Design review of a minibinder against a DUF4125 family protein from Actinomycetaceae

Target sequence: MEKLDPDLLEQVIDIEWDMFSTAPNEGGPADCQSQRGTFEIMRKAQAATWNNAVLESYLQDLRDAQAMGRNLMTEKYGRMEQVTFPEEYAKIAHLLPPVSEEVQSLVHELAALHLVWDREAAEKYPLLRGRGRPLTGRQGDPETSAQTYLEGEYSTFSARTLRLLVKREQDAFDSGENLVIEQLDATVRAYGWASIDAAEAHLRGKRKAPRG

Starting binder sequence: ETLAEYYESSSGDYDDYDIDELADLTSEERRRVYRRSRAQGRRFRPVEYDVDDFAFGSGLARALRE

Structure prediction before any mutation:
């Protein structure tokens, strides 16, 4: 696995934090918009599955968005509403940049790889993964699925970044890696667990047998 | 009007839910709660302000903090 350039990663996280912490919401800032440490854990766990080519290309996407006055975090959340709140999405669809046929195709390729990997994660770690987002979503269900989240996020990436990401992920798939499990592992270790197995066992101990 | 301006100015007749009450549930259990609430005519806020911007969601993140 390629060692990421810490300067590239820091620059990516800094821009993403700025976009996340300033994204508008009803009733003012949410508490999570002031908790950078948690945000860094989540974004670093995702980036840990990348290589430097993807990371550098995504940094350029972020800088391009800044130059245009765009906030990719706000756009991502708006795109996720297409599935979770389609009537609300209809009110904002005209405010989102169009998604090219190439981007849509690349996003679908990535979503297909992630679904295979996520099903394996759910099978291997059913208690921990079961506390997370559903793997896929139905139109109008208000909880965002992992699939909806990923499609919303990757639809904000440039085609250049998505091509690099497809190559990275296809290579990982061909080598027998599961990048969803690797992301989950990075996350649990950042929270202080020795392993995913340790976190799963902890949740198993919290489940009590039904009364007889 | 920009997307940011839309979200800053928008308001709605949404019921809030206590995310802590739902955080210990599985995704399937949460789905049942949402269906029951909708059958009773409640509207939930779009989930654009999830706590952690996390691919696996806040329920999994909360499980790791416990």
């Amino acid at each position: 696995m390629e060692k990421l350039d810490p300067d590239l990663l820091e620059q990516v996280i800094d821009i993403e934090w700025d976009m996340f912490s300033t994204a508008p919401n009803e009733g003012g800032p949410a508490d999570c918009q002031s908790q950078r440490g948690t945000f860094e854990i989540m974004r670093k766990a995702q980036a840990a599955t990348w290589n430097n080519a993807v990371l550098e290309s995504y940094l350029q996407d972020l800088r391009d968005a800044q130059a245009m006055g765009r906030n990719l975090m706000t756009e991502k959340y708006g795109r996720m509403e297409q599935v979770t709140f389609p009537e609300e999405y209809a009110k904002i669809a005209h405010l989102l940049p169009p998604v090219s046929e190439e981007v849509q195709s690349l996003v679908h390729e990535l979503a297909a790889l992630h679904l295979v990997w996520d099903r394996e994660a759910a099978e291997k770690y059913p208690l921990l993964r079961g506390r997370g987002r559903p793997l896929t979503g139905r139109q109008g269900d208000p909880e965002t699925s992992a699939q909806t989240y990923l499609e919303g996020e990757y639809s904000t990436f440039s085609a250049r970044t998505l091509r690099l990401l497809v190559k990275r992920e296809q290579d990982a798939f061909d080598s027998g890696e599961n990048l969803v499990i690797e992301q989950l592992d990075a996350t649990v270790r950042a929270y202080g667990w020795a392993s995913i197995d340790a976190a799963e066992a902890h949740l198993r101990g919290k489940r009590k047998a039904p009364r007889g | 009007e920009t997307l940011a301006e839309y979200y800053e100015s928008s308001s709605g007749d949404y019921d809030d839910y206590d995310i802590d009450e739902l955080a210990d549930l599985t995704s399937e259990e949460r789905r049942r709660v949402y269906r029951r609430s909708r059958a009773q005519g409640r509207r939930f806020r779009p989930v654009e302000y999830d706590v952690d911007d996390f691919a696996f969601g806040s329920g999994l993140a909360r499980a790791l903090r416990e």

All structures and outcomes described here were computed, and no binding was measured.

1. With tyrosine in place of the binder's Asp53 and phenylalanine in place of its Arg65, both in helix 4, the design ranked lower than the start. Asp53 had formed salt bridges with target Arg43 and Lys76 and hydrogen bonds with target Tyr77 and Tyr149, while Arg65 had hydrogen-bonded to target Tyr191. The variant could not be placed reliably on the target. Losing the acid's polar network was a plausible cause, but the two mutations were not separated.

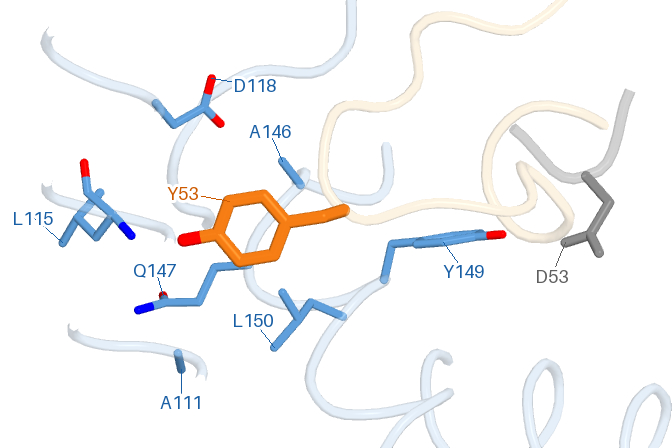
Tyrosine in place of Asp53 is overlaid on the earlier pose near target Asp118, Gln147 and Tyr149, with the old side chain gray, the new one orange and target residues blue. The close-ups each come from a single predicted structure, whose polar contacts are dashed; the description keeps to bonds found in a majority of the models.

2. Glutamine in place of Phe54, in helix 4, was predicted to be harmful. The phenylalanine had rested against target Met42 and Thr187, with its backbone hydrogen-bonded to target Arg133. The variant's position was uncertain, so its contacts could not be read, but a polar amide was probably a poor substitute for the broad nonpolar ring.

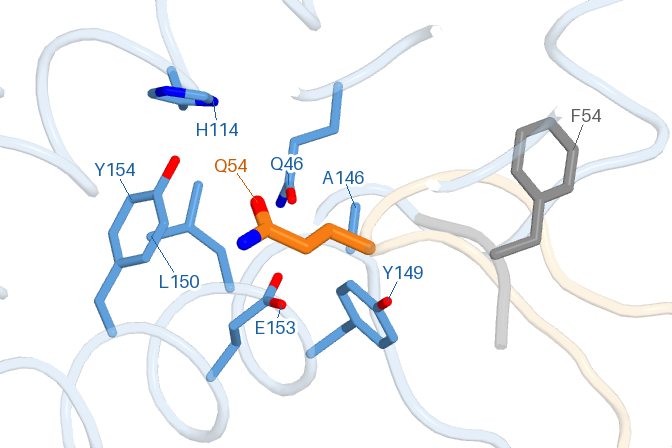
Glutamine in place of Phe54 is overlaid on the earlier pose near target Gln46, His114, Tyr149 and Tyr154.

3. Alanine in place of Tyr14, in the loop after helix 1, came out behind in the prediction. The tyrosine had hydrogen-bonded to target Glu88, which a methyl group cannot do. That loss may have loosened the loop's hold, although there was no dependable model of the complex to confirm it.

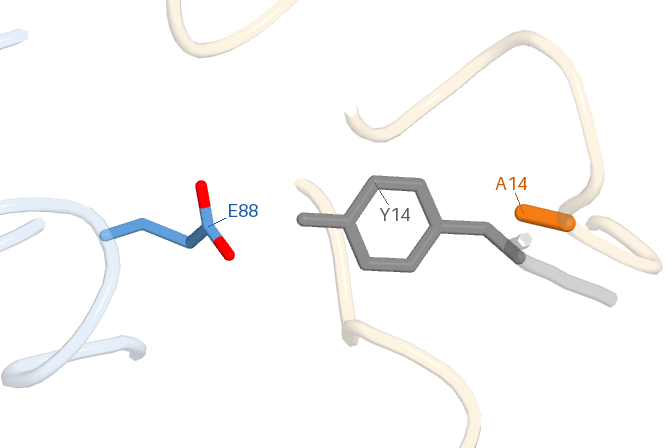
Alanine in place of Tyr14 is overlaid on the earlier pose beside target Glu88.

4. Lysine in place of Leu64, near the end of helix 4, ranked far higher and gave the best design so far. The leucine had sat among target Leu128, Thr187, Val188, Tyr191 and Trp193. The lysine lay against target Gly192 and Trp193, and the binder shifted. Its Leu60 took over the contacts with target Val188 and Tyr191, its Phe54 moved among target Phe20, Cys32, Gln35, Thr38 and Phe39, and its Asp53 paired with target Arg133. Binder Tyr49 joined the interface, and in helix 3 Arg31 replaced Arg30 as the salt-bridge partner of target Glu143. Because a charge is costly to bury, lysine may have disfavored the old arrangement, with the gain coming from the reseated helix more than from its own contacts.

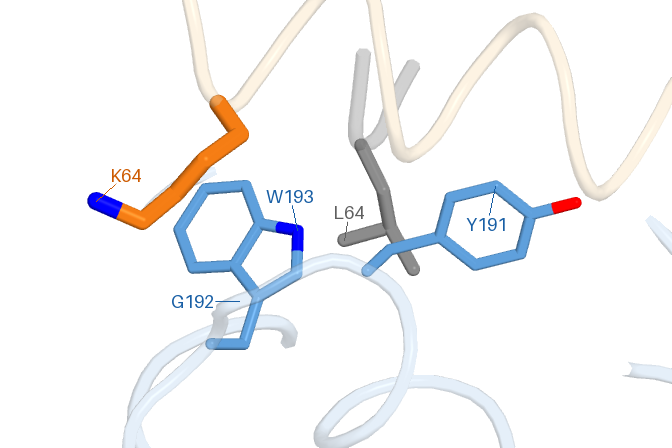
Lysine in place of Leu64 is shown with target Tyr191, Gly192 and Trp193, the earlier binder overlaid on the variant's pose.

5. Methionine in place of Phe54, together with glutamine in place of Phe56, ranked far lower than the Lys64 design. These helix 4 rings had covered separate patches, Phe54 around target Phe20 and Phe39, and Phe56 against target Leu128, Arg131, Leu184 and Thr187. The prediction did not settle on a binding arrangement. Reduced nonpolar packing was a likely cause, though each mutation's share was unknown.

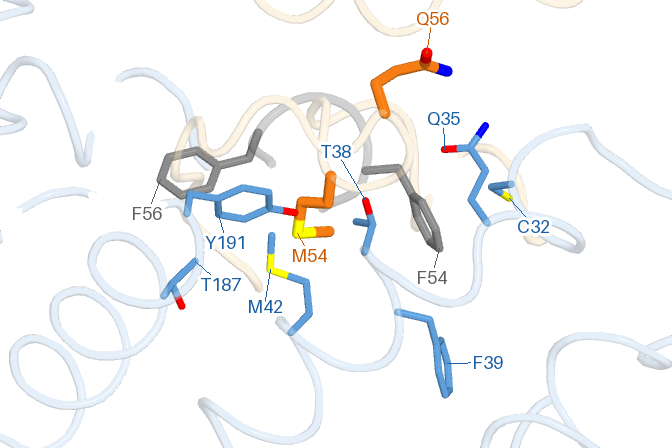
Methionine in place of Phe54 and glutamine in place of Phe56 are overlaid on the earlier pose near target Cys32, Phe39, Met42 and Thr187.

6. Phenylalanine in place of Tyr49 and alanine in place of Gly57, both in helix 4, left the ranking about level and were not kept. The new ring stayed against target Tyr77, Met80, Glu81, Thr84 and Thr144 and reached Phe85, but without a hydroxyl it lost the hydrogen bond to Thr84. Ala57 leaned on target Tyr191, which the glycine had only grazed. Small gains and losses may have offset one another.

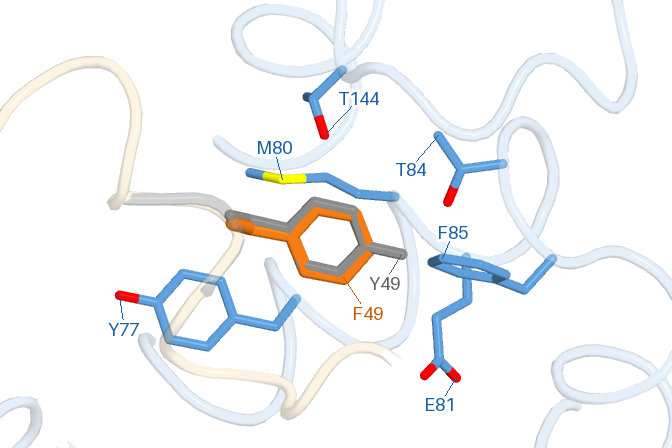
Phenylalanine in place of Tyr49 is shown among target Tyr77, Met80, Glu81, Thr84, Phe85 and Thr144.

7. Phenylalanine in place of Tyr6, in helix 1, came out far behind in the prediction. Tyr6 had lain against target Ile92 without hydrogen-bonding to the target, and the variant had no trustworthy placement. The contacts did not explain why removing a hydroxyl cost so much.

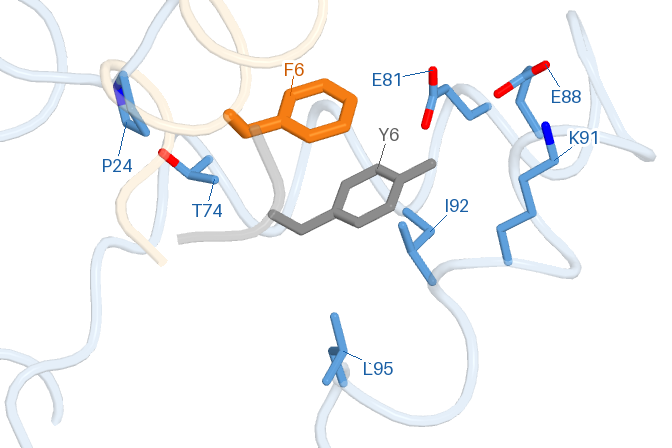
Phenylalanine in place of Tyr6 is overlaid on the earlier pose near target Glu88, Lys91, Ile92 and Leu95.

8. Isoleucine in place of Leu60, in helix 4, was predicted to be very harmful. The leucine had fitted against target Val188 and Tyr191, with its backbone hydrogen-bonded to target Trp193. The variant's contacts were too uncertain to read. Since the two side chains are equal in size, shape was the likely issue: isoleucine branches next to the backbone, which may have suited both the helix and this patch less well.

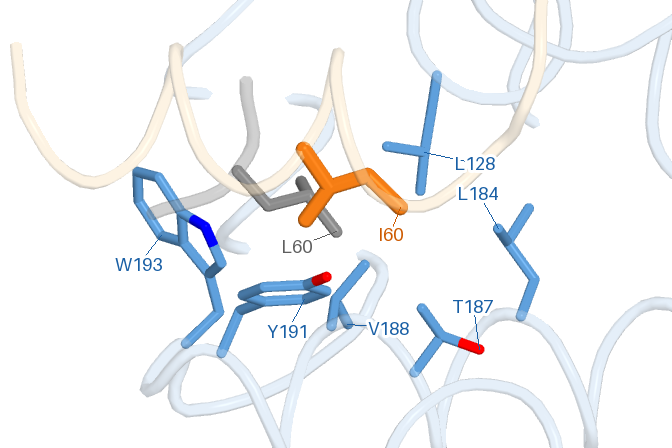
Isoleucine in place of Leu60 is shown with target Leu128, Leu184, Val188, Tyr191 and Trp193.

9. With tryptophan in place of Tyr49, the design ranked far lower. The larger ring still met target Tyr77, Met80, Glu81 and Thr84, but it lost the hydrogen bond to Thr84 and exchanged target Thr144 for Pro142. Design 6 had lost the same bond without an overall penalty, so the bulk of tryptophan was the more likely problem.

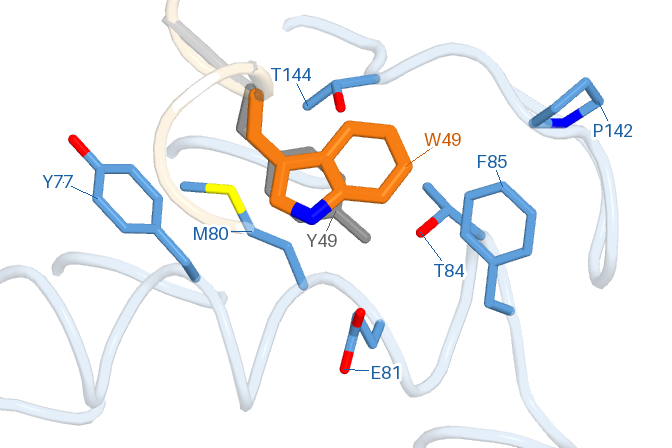
Tryptophan in place of Tyr49 is shown among target Tyr77, Met80, Thr84, Pro142 and Thr144.

10. Arginine in place of Asp53, combined with isoleucine in place of Phe54, fell far behind in the prediction. The salt bridge to target Arg133 gave way to a positive charge close to target Arg43 and Arg133. Ile54 still touched target Cys32 and Thr38 but no longer reached Phe20, Gln35 or Phe39. Elsewhere, binder Glu66 lost its salt bridge to target Lys206. Charge repulsion and thinner packing could both have contributed.

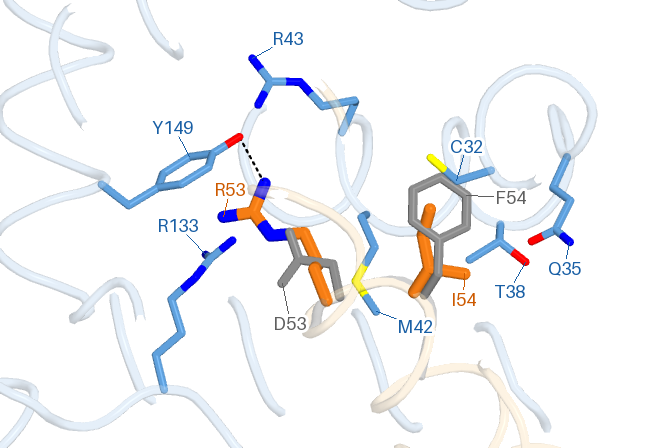
Arginine in place of Asp53 and isoleucine in place of Phe54 are shown with target Cys32, Thr38, Arg43 and Arg133.

11. Histidine in place of Tyr49, with alanine in place of Gly57, came out ahead in the prediction, and both joined Lys64 in the best design so far. His49 preserved the tyrosine's packing against target Tyr77, Met80, Glu81, Thr84 and Thr144, along with the hydrogen bond to Thr84. Ala57 again rested on target Tyr191. In helix 3, binder Tyr34 gained contact with target Pro142 and Glu143, and binder Arg38 hydrogen-bonded to the backbone of target Thr84. This design differed from design 6 only at position 49, suggesting that a compact, polar ring suited the site better than phenylalanine did. Whether Ala57 was also needed remained untested.

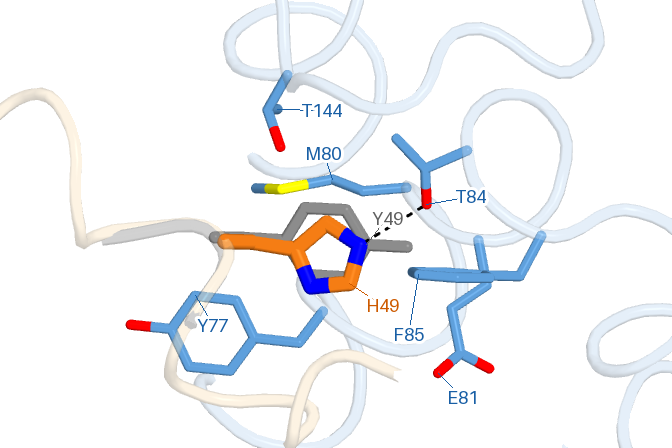
Histidine in place of Tyr49 is shown among target Tyr77, Met80, Glu81, Thr84, Phe85 and Thr144.

12. Phenylalanine in place of Tyr6, now made in design 11, was predicted to be harmless but was not carried forward. Either ring lay against target Lys91 and Ile92, so the hydroxyl appeared dispensable here. The contrast with design 7 suggested that a mutation's predicted effect could depend heavily on the rest of the binder.

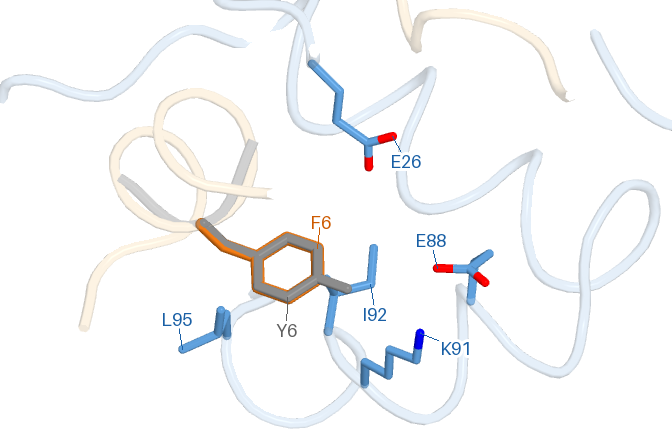
Phenylalanine in place of Tyr6 is shown with target Glu88, Lys91, Ile92 and Leu95.

13. Pairing phenylalanine in place of Tyr6 with arginine in place of Phe44 made little difference to the ranking, and neither was kept. Phe6 packed as before. In the loop preceding helix 4, Arg44 retained the contact with target Phe85 and added hydrogen bonds to target Thr144 and the backbone of target Pro142. These brought no net gain, perhaps because polar groups must give up bonds to water to form them.

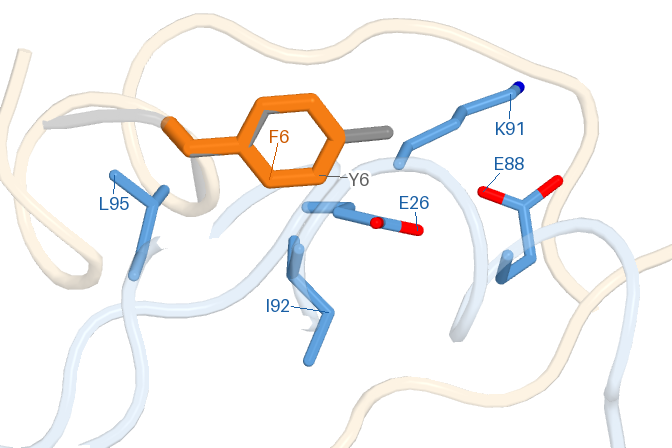
Phenylalanine in place of Tyr6 is shown near target Glu26, Glu88, Lys91 and Ile92.

14. Alanine in place of Glu8, in helix 1, ranked about even with the best design so far and was set aside. The glutamate had rested on target Pro24, which the shorter alanine scarcely reached, while binder Arg31 gained a salt bridge with target Asp141. The glutamate's contact therefore seemed to contribute little.

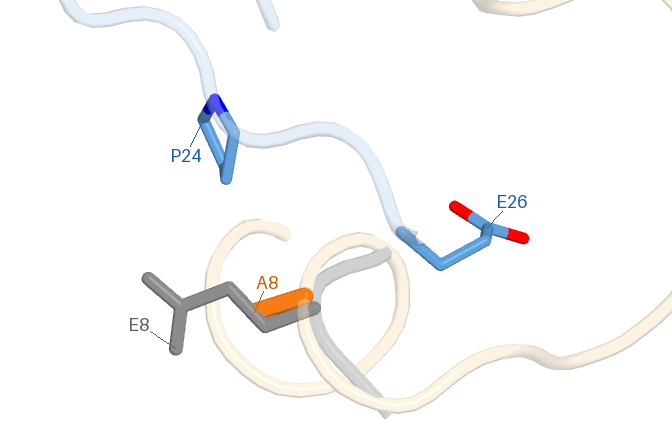
Alanine in place of Glu8 is shown beside target Pro24 and Glu26.

15. Methionine in place of Leu25 and threonine in place of Val47 were together predicted to be harmless, and were not adopted. Loop position 25 only brushed target Arg131 with either side chain. In helix 4, threonine, which resembles valine in shape, kept the contacts with target Phe20, Gln33 and Tyr77 and added hydrogen bonding to target Asn25. Hydrogen bonds lost from binder Asp24 and Ser27 to target Arg131 and Gly132 may have balanced that gain.

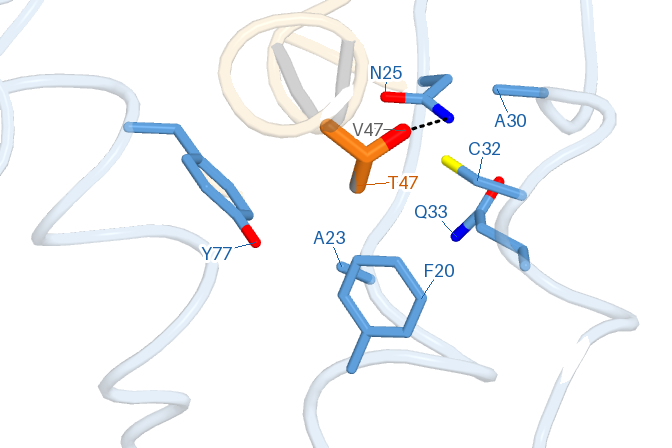
Threonine in place of Val47 is shown with target Phe20, Asn25, Gln33 and Tyr77.

16. Methionine in place of Phe54, this time alone, ranked lower than the best design so far. It still met target Phe20, Cys32, Thr38 and Phe39 but lost Gln35 and Met42. Nonpolar character was apparently not enough, and a slender, flexible chain probably filled the site less well than a flat ring.

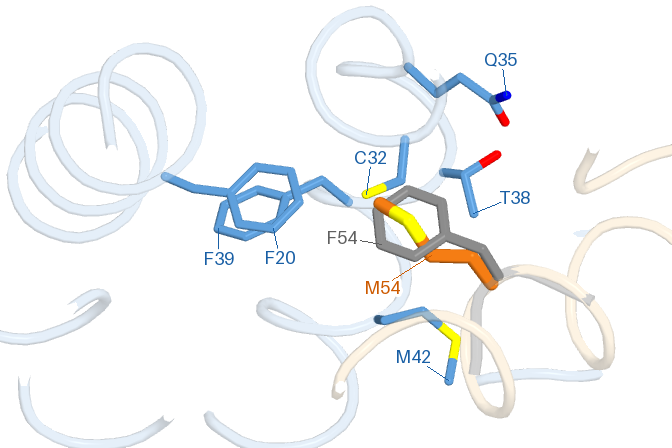
Methionine in place of Phe54 is shown among target Phe20, Cys32, Gln35, Thr38, Phe39 and Met42.

17. With methionine in place of Glu1, the ranking was essentially unchanged, and the mutation was not retained. Both residues made only glancing contact with target Leu95, as expected of a chain end at the rim of the interface.

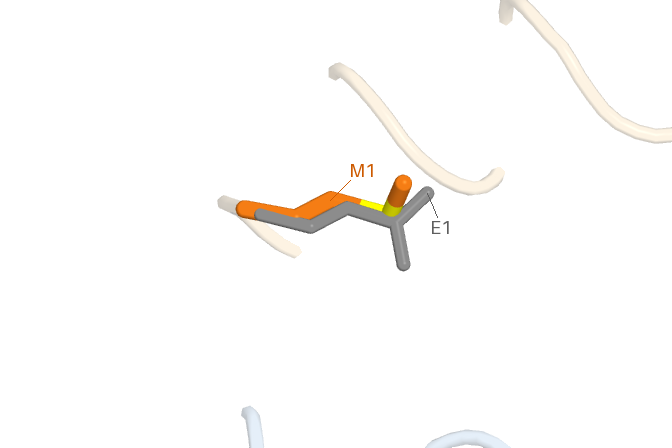
Methionine in place of Glu1 is shown with no target residue near enough to be drawn.

18. Alanine in place of Leu3, in helix 1, came out about level in the prediction and was not kept. The leucine had nestled against target Thr74, Glu75, Ile92 and Leu95, whereas alanine hardly reached that surface. Binder Glu1, Ala4 and Tyr6 picked up contacts with target Leu95, Pro24 and Glu88, respectively, which may have compensated.

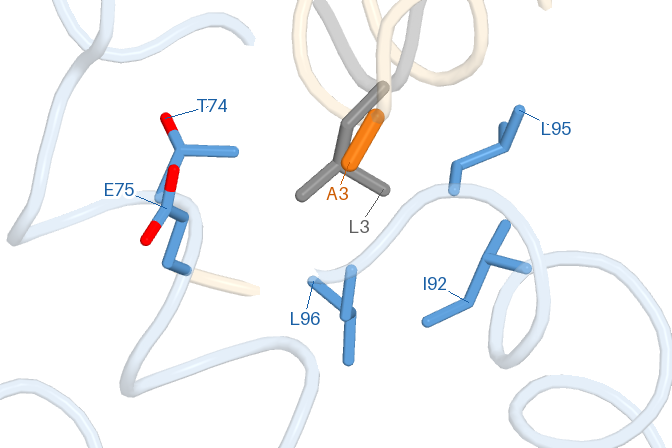
Alanine in place of Leu3 is shown with target Thr74, Glu75, Ile92, Leu95 and Leu96.

The best design overall was design 11, which carried His49, Ala57 and Lys64. It ranked far higher than the start, and its interface was predicted with confidence.

Final binder sequence: ETLAEYYESSSGDYDDYDIDELADLTSEERRRVYRRSRAQGRRFRPVEHDVDDFAFASGLARAKRE

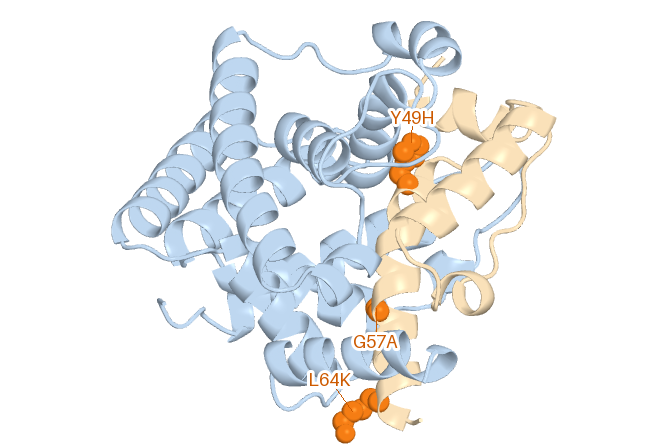
The whole final complex is shown with the target pale blue, the binder pale orange and the side chains that differ from the start as orange spheres.

The predictions favored an interface carried mainly by the binder's helix 4. At position 54 they preferred phenylalanine, set among target Phe20, Phe39 and Met42, and at position 60 leucine, against target Val188 and Tyr191. Position 49 did best with a compact ring able to hydrogen-bond to target Thr84, accompanied by alanine at 57. The largest predicted gain came from lysine at 64, beside target Trp193, together with a shift in pose. An acid at 53 facing target Arg133 and a nonpolar ring at 56 near target Leu128 and Leu184 also appeared favored, though both were changed only in double mutations.

The predictions disfavored tryptophan at binder position 49, isoleucine at 60 and every design that replaced Phe54, and a positive charge at 53 looked risky beside the target's arginines. Shortening binder Tyr14 was predicted to be harmful in the starting design, and tyrosine was the safer choice at 6, where phenylalanine's effect depended on the background. Binder positions 1, 3, 8, 25, 44 and 47 tolerated the mutations tried, but even added hydrogen bonds there brought no predicted advantage.